Designing a nanobody against a phosphopantetheine-binding protein

The surface this nanobody covers is a patch of helices and loops, where hydrophobic side chains lie alongside acidic ones. It belongs to a phosphopantetheine-binding protein from Kitasatospora purpeofusca.

Target sequence: MTETAATDTATATTAPVAPPWDATFEQLVREAVGQFPDGNELTMDLDFRSAGLDSLAVIELLTLVEETYGVVLPDELLTFETFATPGTLWATISGLTPEGH

Starting nanobody: QVQLVESGGGLVQAGGSLRLSCAASGSVSSLKWMGWYRQAPGKQRDFLAVIFSTGMELYADSVKGRFTISRDNAKNTAYLQMNSLKVEDTAVYYCAAQLRGRISELYWGQGTQVTVSS

Predicted structure:
């Protein structure tokens, strides 16, 4: 009798390329972009503006990121480049966290 | 704490211009951004524009090209220049600001009425 079917199947079908960020970041970004389909991959180079991240969403995402990760973005990082893609945003956050690499 | 006081609202004809001011006082050295929202009767409060301490400006798509946000850091004052006003711009306009810190604190002014007549 197999005892591991539920866990093995779930882990085997996740992402083909592991993202550099955690599930919390994934959820925050998906909510900020709005109607982002659950089946579509959130890629490091996704253009946030083309994907639907408008100016209000940028402000809300900034607030959520700072609260969630306990960081305060310094002035030099409050730029359009930081909020251009998930990759640039995550790199900014991970560089500010105590446990970042 | 921070206090925000709006001024410059009033009655204006469609096609006209109006400039709103928001003076911040109190613990203003840690302001991250100042911005403008509006609320028409029976509607949700709508985002208009924000300006960060770095000078980065963000606008709602509905007002791009017509509204310009700016700030005077020496006076801790933000401005909203509104051009080509439409009757649909009639609302109470609110200044908002956020301080730097782990606990995000959002501050609001009491609002100033803008009425655009046809």
């Amino acid at each position: 009798m197999t005892e591991t079917a539920a866990t093995d199947t779930a882990t085997a079908t996740t992402a083909p390329v592991a993202p550099p960020w955690d599930a919390t970041f994934e959820q925050l970004v998906r909510e900020a972009v709005g109607q982002f389909p659950d089946g579509n991959e959130l890629t490091m180079d996704l253009d946030f503006r083309s994907a639907g991240l408008d100016s209000l969403a940028v402000i809300e995402l900034l607030t959520l990121v700072e609260e969630t990760y306990g960081v305060v973005l310094p002035d030099e990082l409050l730029t359009f480049e930081t909020f251009a893609t998930p990759g640039t945003l995550w790199a900014t956050i991970s560089g500010l966290t105590p446990e970042g690499h | 704490q921070v206090q925000l006081v709006e001024s410059g609202g009033g009655l204006v004809q469609a096609g006209g211009s109006l400039r709103l001011s928001c003076a911040a006082s109190g613990s203003v050295s840690s302001l991250k951004w100042m911005g403008w929202y509006r609320q028409a009767p029976g509607k949700q409060r709508d985002f208009l524009a924000v300006i960060f301490s770095t000078g980065m400006e963000l606008y709602a798509d509905s007002v791009k090209g017509r509204f310009t946000i700016s700030r005077d850091n020496a006076k801790n004052t933000a401005y909203l220049q509104m051009n080509s006003l439409k009757v649909e711009d009639t609302a109470v306009y609110y200044c908002a600001a956020q301080l730097r810190g782990r606990i995000s604190e959002l501050y609001w002014g009491q609002g100033t009425q803008v009425t655009v007549s046809s």

Residues are numbered sequentially along each chain, not by an antibody scheme. At the start, the binder's three variable loops, CDR1, CDR2 and CDR3, all reach the target, as does part of its framework. Together they cover the target's Ile59, Leu62, Leu78 and Phe80 and pair with its Glu66 and Asp75.

All structures and binding outcomes here are computed predictions, not measurements. Each variant is made from, and compared with, the best design so far, called the baseline.

1. Q: What does Arg100Val, in the binder's CDR3, do to the design? A: The variant is inferior by the score, and the starting design remains the baseline. Arg100 forms a salt bridge with the target's Asp75, which a short, uncharged valine cannot make. Losing that pairing is a plausible cause, though the variant's placement is too uncertain to read contacts from.

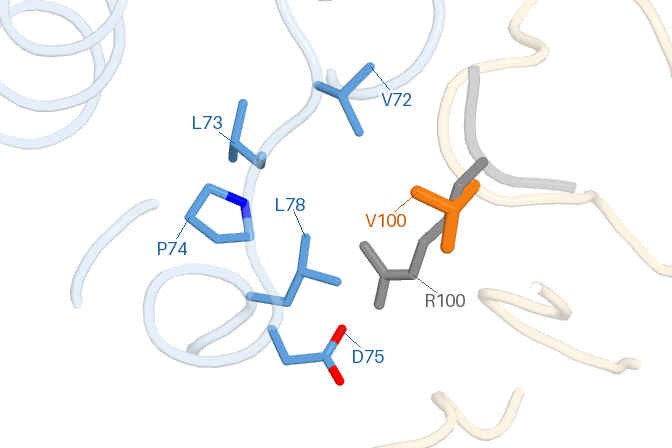
Arg100Val is laid onto the earlier pose, with the old side chain gray, the new one orange, and target Val72, Leu73, Pro74, Asp75 and Leu78 blue. These views use one predicted model apiece and draw its polar contacts as dashes; a bond that most other predictions lack is treated as absent in the text.

2. Q: How does Ile103Pro, further along CDR3, fare? A: It is far superior by the score and becomes the baseline. Ile103 has no consistent partner, whereas proline rests against the target's Thr63, Glu66 and Glu67. Binder Ser104 also gains a hydrogen bond to Glu67, and binder Lys32 reaches target Leu78. Proline restricts the backbone, so it may hold the loop in a shape that suits this surface.

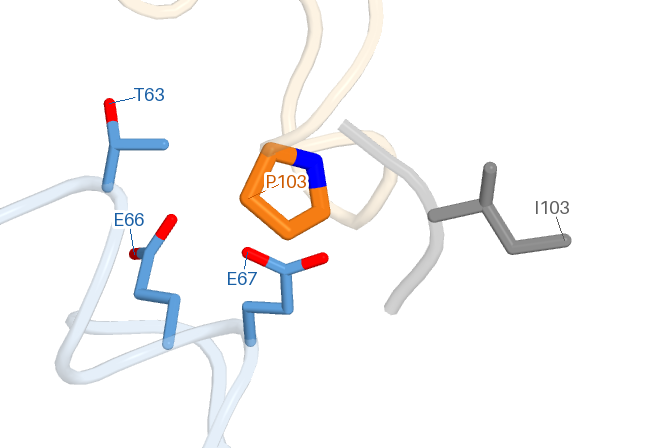
Ile103Pro is shown beside target Thr63, Glu66 and Glu67, with the old binder laid onto the new pose.

3. Q: What happens when Leu58Lys puts a charge into CDR2? A: The result is far inferior by the score, so leucine stays. Leu58 sits among the target's Ser55, Val58, Ile59 and Phe80, a largely nonpolar group. With lysine, no reliable arrangement of the complex emerges, probably because burying a charge there is costly.

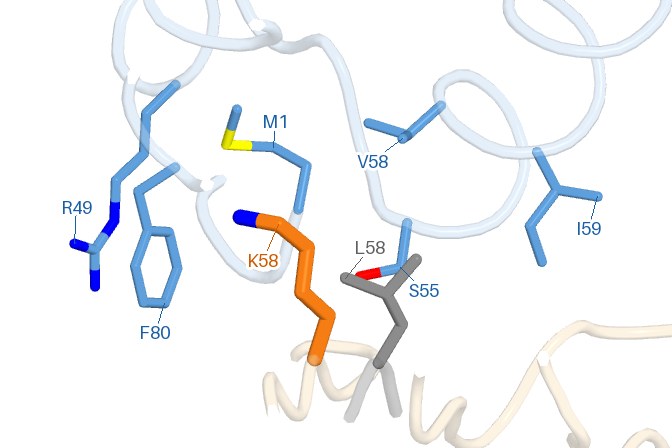
Leu58Lys appears with target residues including Ser55, Val58, Ile59 and Phe80.

4. Q: How does Ser53His, also in CDR2, compare? A: By the score it is about level with the baseline, and it is not kept. Serine's hydrogen bond to the target's Asp75 gives way to histidine lying against the same residue. One kind of contact may roughly compensate for the other.

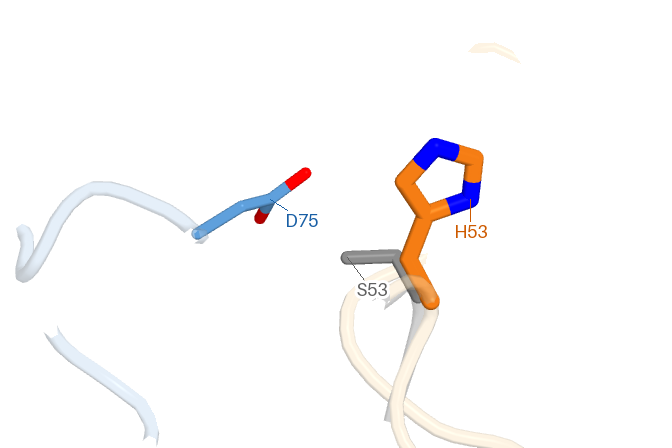
Ser53His is shown next to target Asp75.

5. Q: And Ser53Trp, at the same position? A: This variant proves far inferior by the score and is dropped. The baseline's hydrogen bond to target Asp75 has no identifiable replacement, since the binder cannot be placed with confidence. Given that histidine is tolerated, the likelier problem is tryptophan's greater bulk and hydrophobicity beside an acidic group.

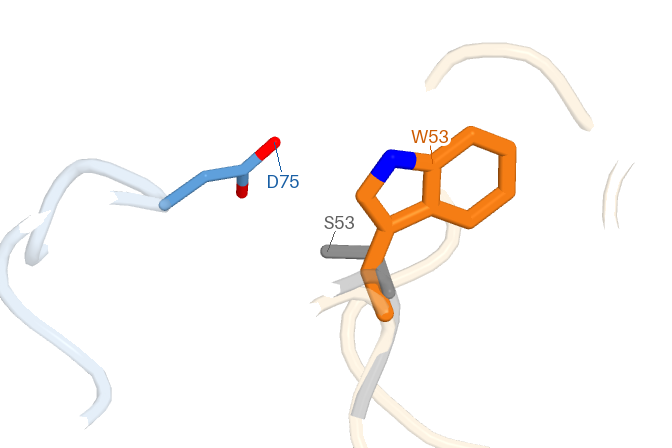
Ser53Trp is shown next to target Asp75.

6. Q: What comes of Lys32Arg, which exchanges one positive side chain for another in CDR1? A: Arginine is superior by the score and joins Pro103 in the baseline. It keeps lysine's salt bridge with target Glu66 and its contact with Leu78, and adds a hydrogen bond to the backbone of target Leu73. Arginine's broad tip can donate hydrogen bonds in several directions, which may account for the gain.

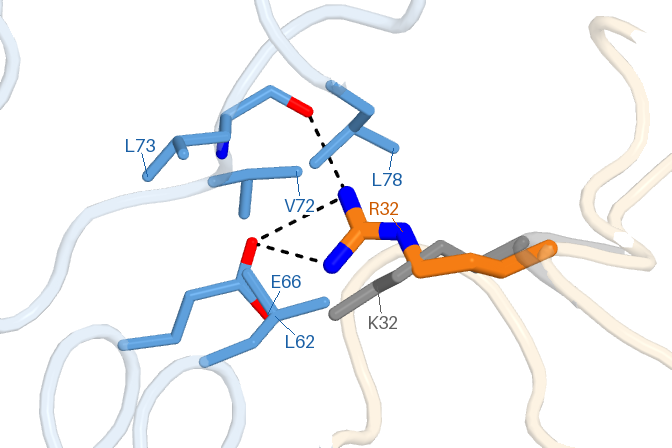
Lys32Arg appears among target Leu62, Glu66, Val72, Leu73 and Leu78.

7. Q: Back in CDR2, what is the effect of Ser53Thr? A: The score is essentially unchanged, and the baseline keeps serine. Threonine also carries a hydroxyl and makes the same hydrogen bond to target Asp75. Its extra methyl group seems to fit without adding anything.

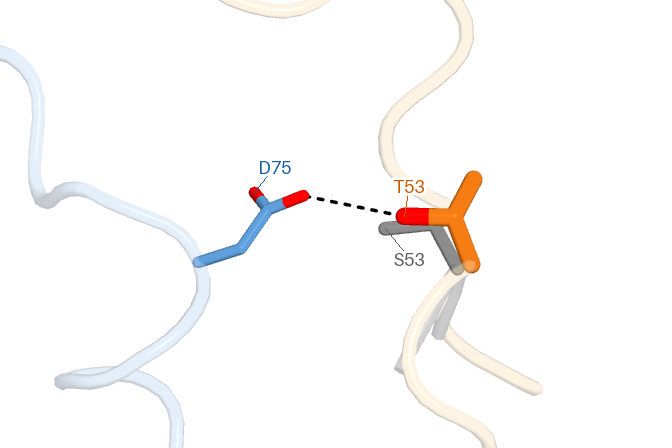
Ser53Thr is drawn with target Asp75.

8. Q: Where does Leu31Ile, in CDR1, leave the design? A: It stands about where it was by the score, so the baseline holds. Neither side chain makes lasting contact with the target, and moving a branch point there apparently matters little.

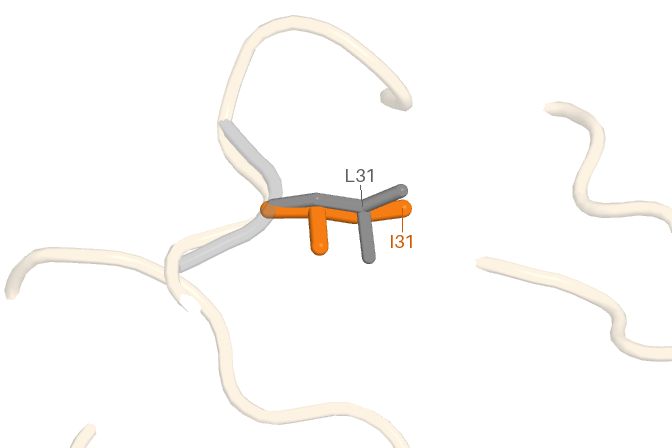
Leu31Ile is shown with no target residue near enough to draw.

9. Q: How does the design respond to Pro103Asn in CDR3? A: It becomes inferior by the score, and proline is retained. Asparagine gives up proline's packing against target Thr63, Glu66 and Glu67 and finds no steady substitute. Binder Arg32 also loses its bond to the backbone of target Leu73, while gaining contact with Leu62. Both isoleucine and asparagine fail to settle on this surface, which suggests that proline's ring or rigidity is what helps.

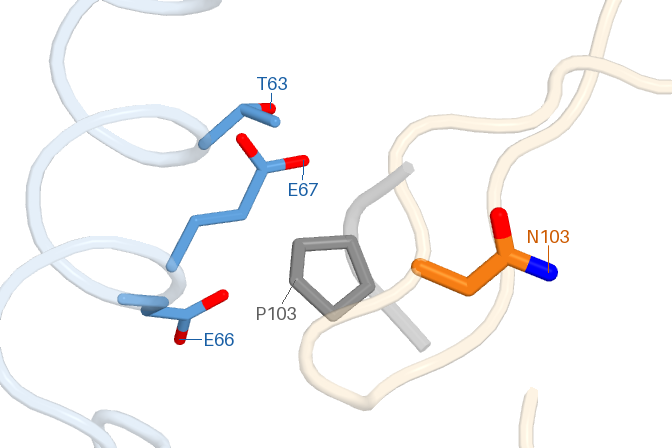
Pro103Asn appears beside target Thr63, Glu66 and Glu67.

10. Q: What if Arg100Ala trims a CDR3 side chain to a methyl group? A: The variant is inferior by the score and is set aside. The salt bridge to target Asp75 disappears, and alanine makes no regular contact in its place. Valine and alanine differ in shape yet both fall short, so arginine's charge and reach are probably what count.

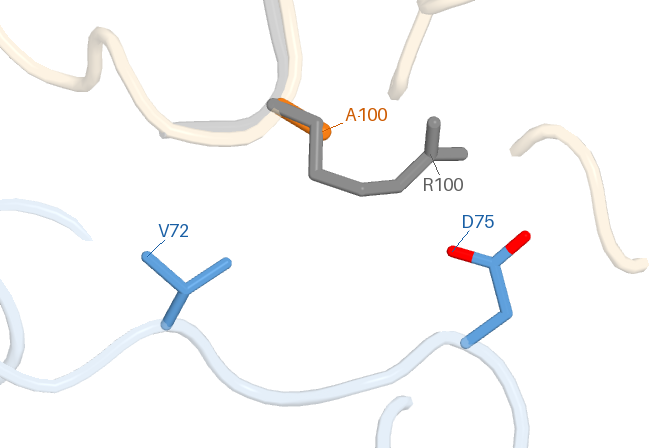
Arg100Ala is shown with target Val72 and Asp75.

11. Q: What follows from Trp33Glu in CDR1? A: By the score the mutation is far inferior, and tryptophan stays. Its large ring lies against the target's Ile59, which glutamate only grazes. Binder Gln98 also loses its hydrogen bond to target Thr63, and new contacts from binder Arg32 to target Leu62 and binder Arg100 to target Val72 do not make up the difference. Glutamate probably covers the hydrophobic surface poorly, while bringing negative charge toward an already acidic target.

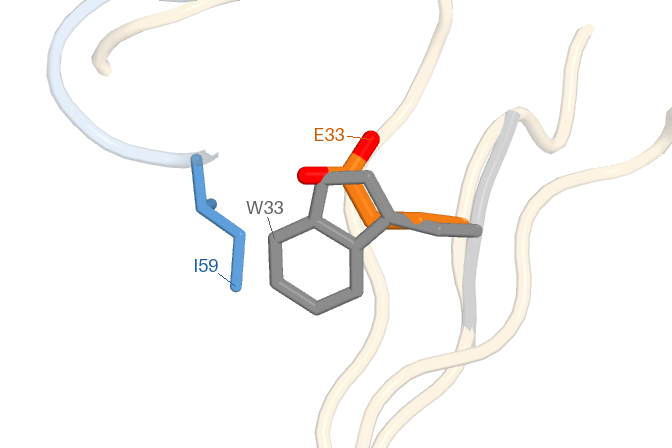
Trp33Glu is drawn beside target Ile59.

12. Q: What do Leu31Ile in CDR1, Ser53Thr in CDR2 and Leu99Thr in CDR3 do together? A: The combination is superior by the score, and all three mutations enter the baseline. Positions 31 and 99 have no steady target contact before or after, and position 53 keeps its hydrogen bond to target Asp75. Elsewhere, binder Thr54 and Arg102 gain hydrogen bonds to the target backbone at Leu78 and Gly70, respectively. Binder Arg32 trades its bond to target Leu73 for contact with Leu62, and binder Pro103 loses contact with target Thr63 and Glu66. The loops may be settling differently, but no single mutation can take the credit: the first two are neutral alone, and Leu99Thr is not tested separately.

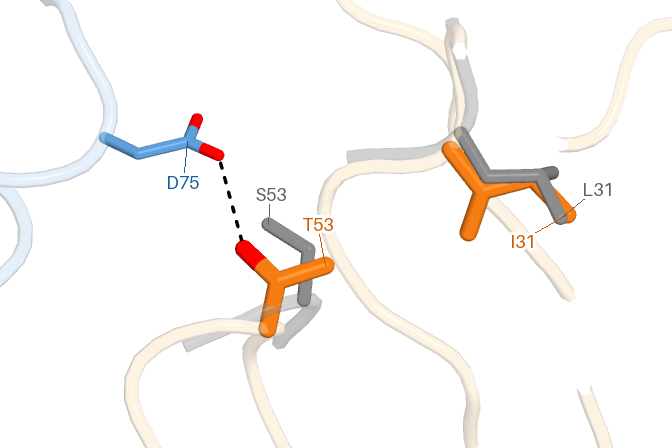
Ser53Thr and Leu31Ile are shown with target Asp75.

13. Q: How does Ser104Leu, in CDR3, turn out? A: It is far inferior by the score and is discarded. In this baseline, serine only brushes the target's Thr63, while leucine packs against it. That added contact does not explain the loss, though a larger, nonpolar side chain might disturb the loop's shape.

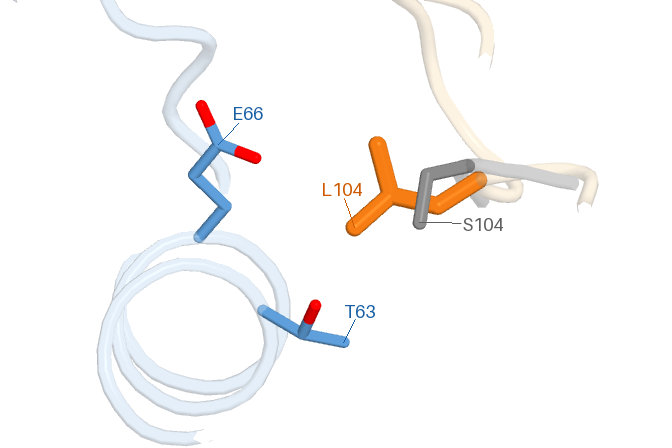
Ser104Leu appears near target Thr63 and Glu66.

14. Q: What is the joint effect of Phe52Tyr, Glu57Leu and Leu58Tyr in CDR2? A: The score marks this variant as far inferior, and none of the mutations is kept. In the baseline, Phe52 lies on target Leu62 and Leu78, Glu57 skims target Phe80, and Leu58 fits among target Ser55, Val58, Ile59 and Phe80. The variant has no dependable placement. The tyrosines may add unwelcome bulk or polarity to a close hydrophobic fit, but the three effects cannot be separated.

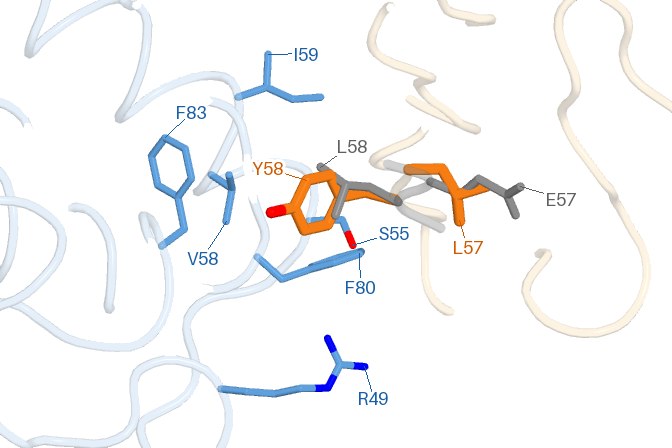
Leu58Tyr and Glu57Leu are shown with target Arg49, Ser55, Val58, Ile59, Phe80 and Phe83.

15. Q: What happens when Tyr59Ser removes an aromatic ring from CDR2? A: The two designs are comparable by the score, and tyrosine remains. Either residue makes a backbone hydrogen bond to the target's Ser55. A main-chain contact needs no particular side chain, which probably explains the tolerance.

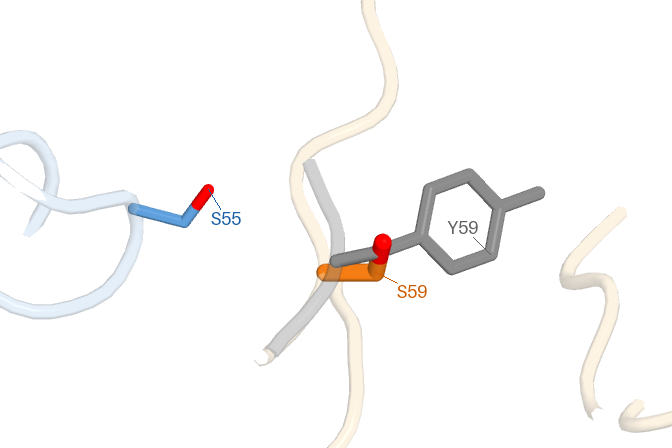
Tyr59Ser is drawn next to target Ser55.

16. Q: How does Arg102Met, in CDR3, compare with the baseline? A: It roughly ties by the score and is not adopted. Arginine lies against target Gly70 and Val72 and hydrogen bonds to the Gly70 backbone. Methionine loses the bond but spreads across target Glu66, Gly70, Val71 and Val72, so wider packing may offset the missing polar contact.

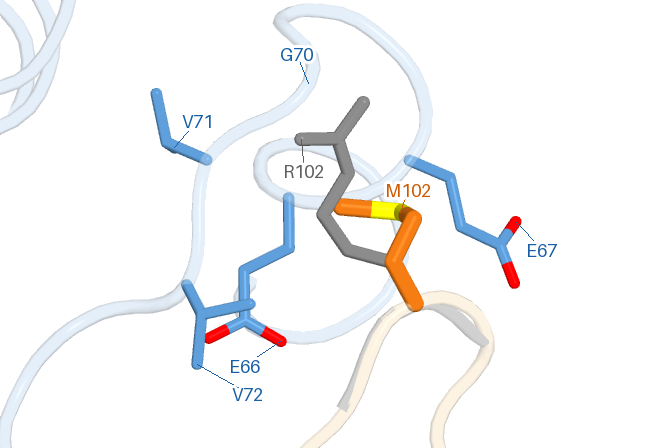
Arg102Met appears among target Glu66, Glu67, Gly70, Val71 and Val72.

The best design overall is variant 12, which carries Leu31Ile, Lys32Arg, Ser53Thr, Leu99Thr and Ile103Pro. It is far superior to the start by the score, and its interface is predicted with confidence.

Final sequence: QVQLVESGGGLVQAGGSLRLSCAASGSVSSIRWMGWYRQAPGKQRDFLAVIFTTGMELYADSVKGRFTISRDNAKNTAYLQMNSLKVEDTAVYYCAAQTRGRPSELYWGQGTQVTVSS

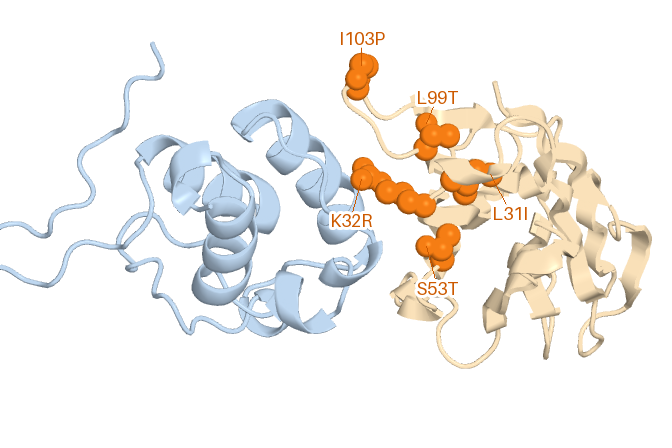
The whole final complex shows the target in pale blue and the binder in pale orange, with side chains that differ from the start as orange spheres.

The predictions favor a binder that meets this target's hydrophobic patch with nonpolar side chains. Binder Trp33, Phe47, Val50 and Leu58 gather around target Ile59, while binder Phe52 and Met56 cover target Leu62, Leu78 and Phe80. Of these binder positions, only 33 and 58 are tested individually, and the charged replacement at each is very costly.

Around that patch, the predictions favor arginine at binder positions 32 and 100, paired with target Glu66 and Asp75, and proline at binder position 103. Serine or threonine suits position 53, and histidine is tolerated. There is also latitude at position 59, which bonds through its backbone, and at 102, where arginine and methionine serve about equally.

The changes to avoid are those that put charge on the hydrophobic patch, shorten Arg100 to a small nonpolar residue, combine Phe52Tyr, Glu57Leu and Leu58Tyr, or place tryptophan at 53 or leucine at 104.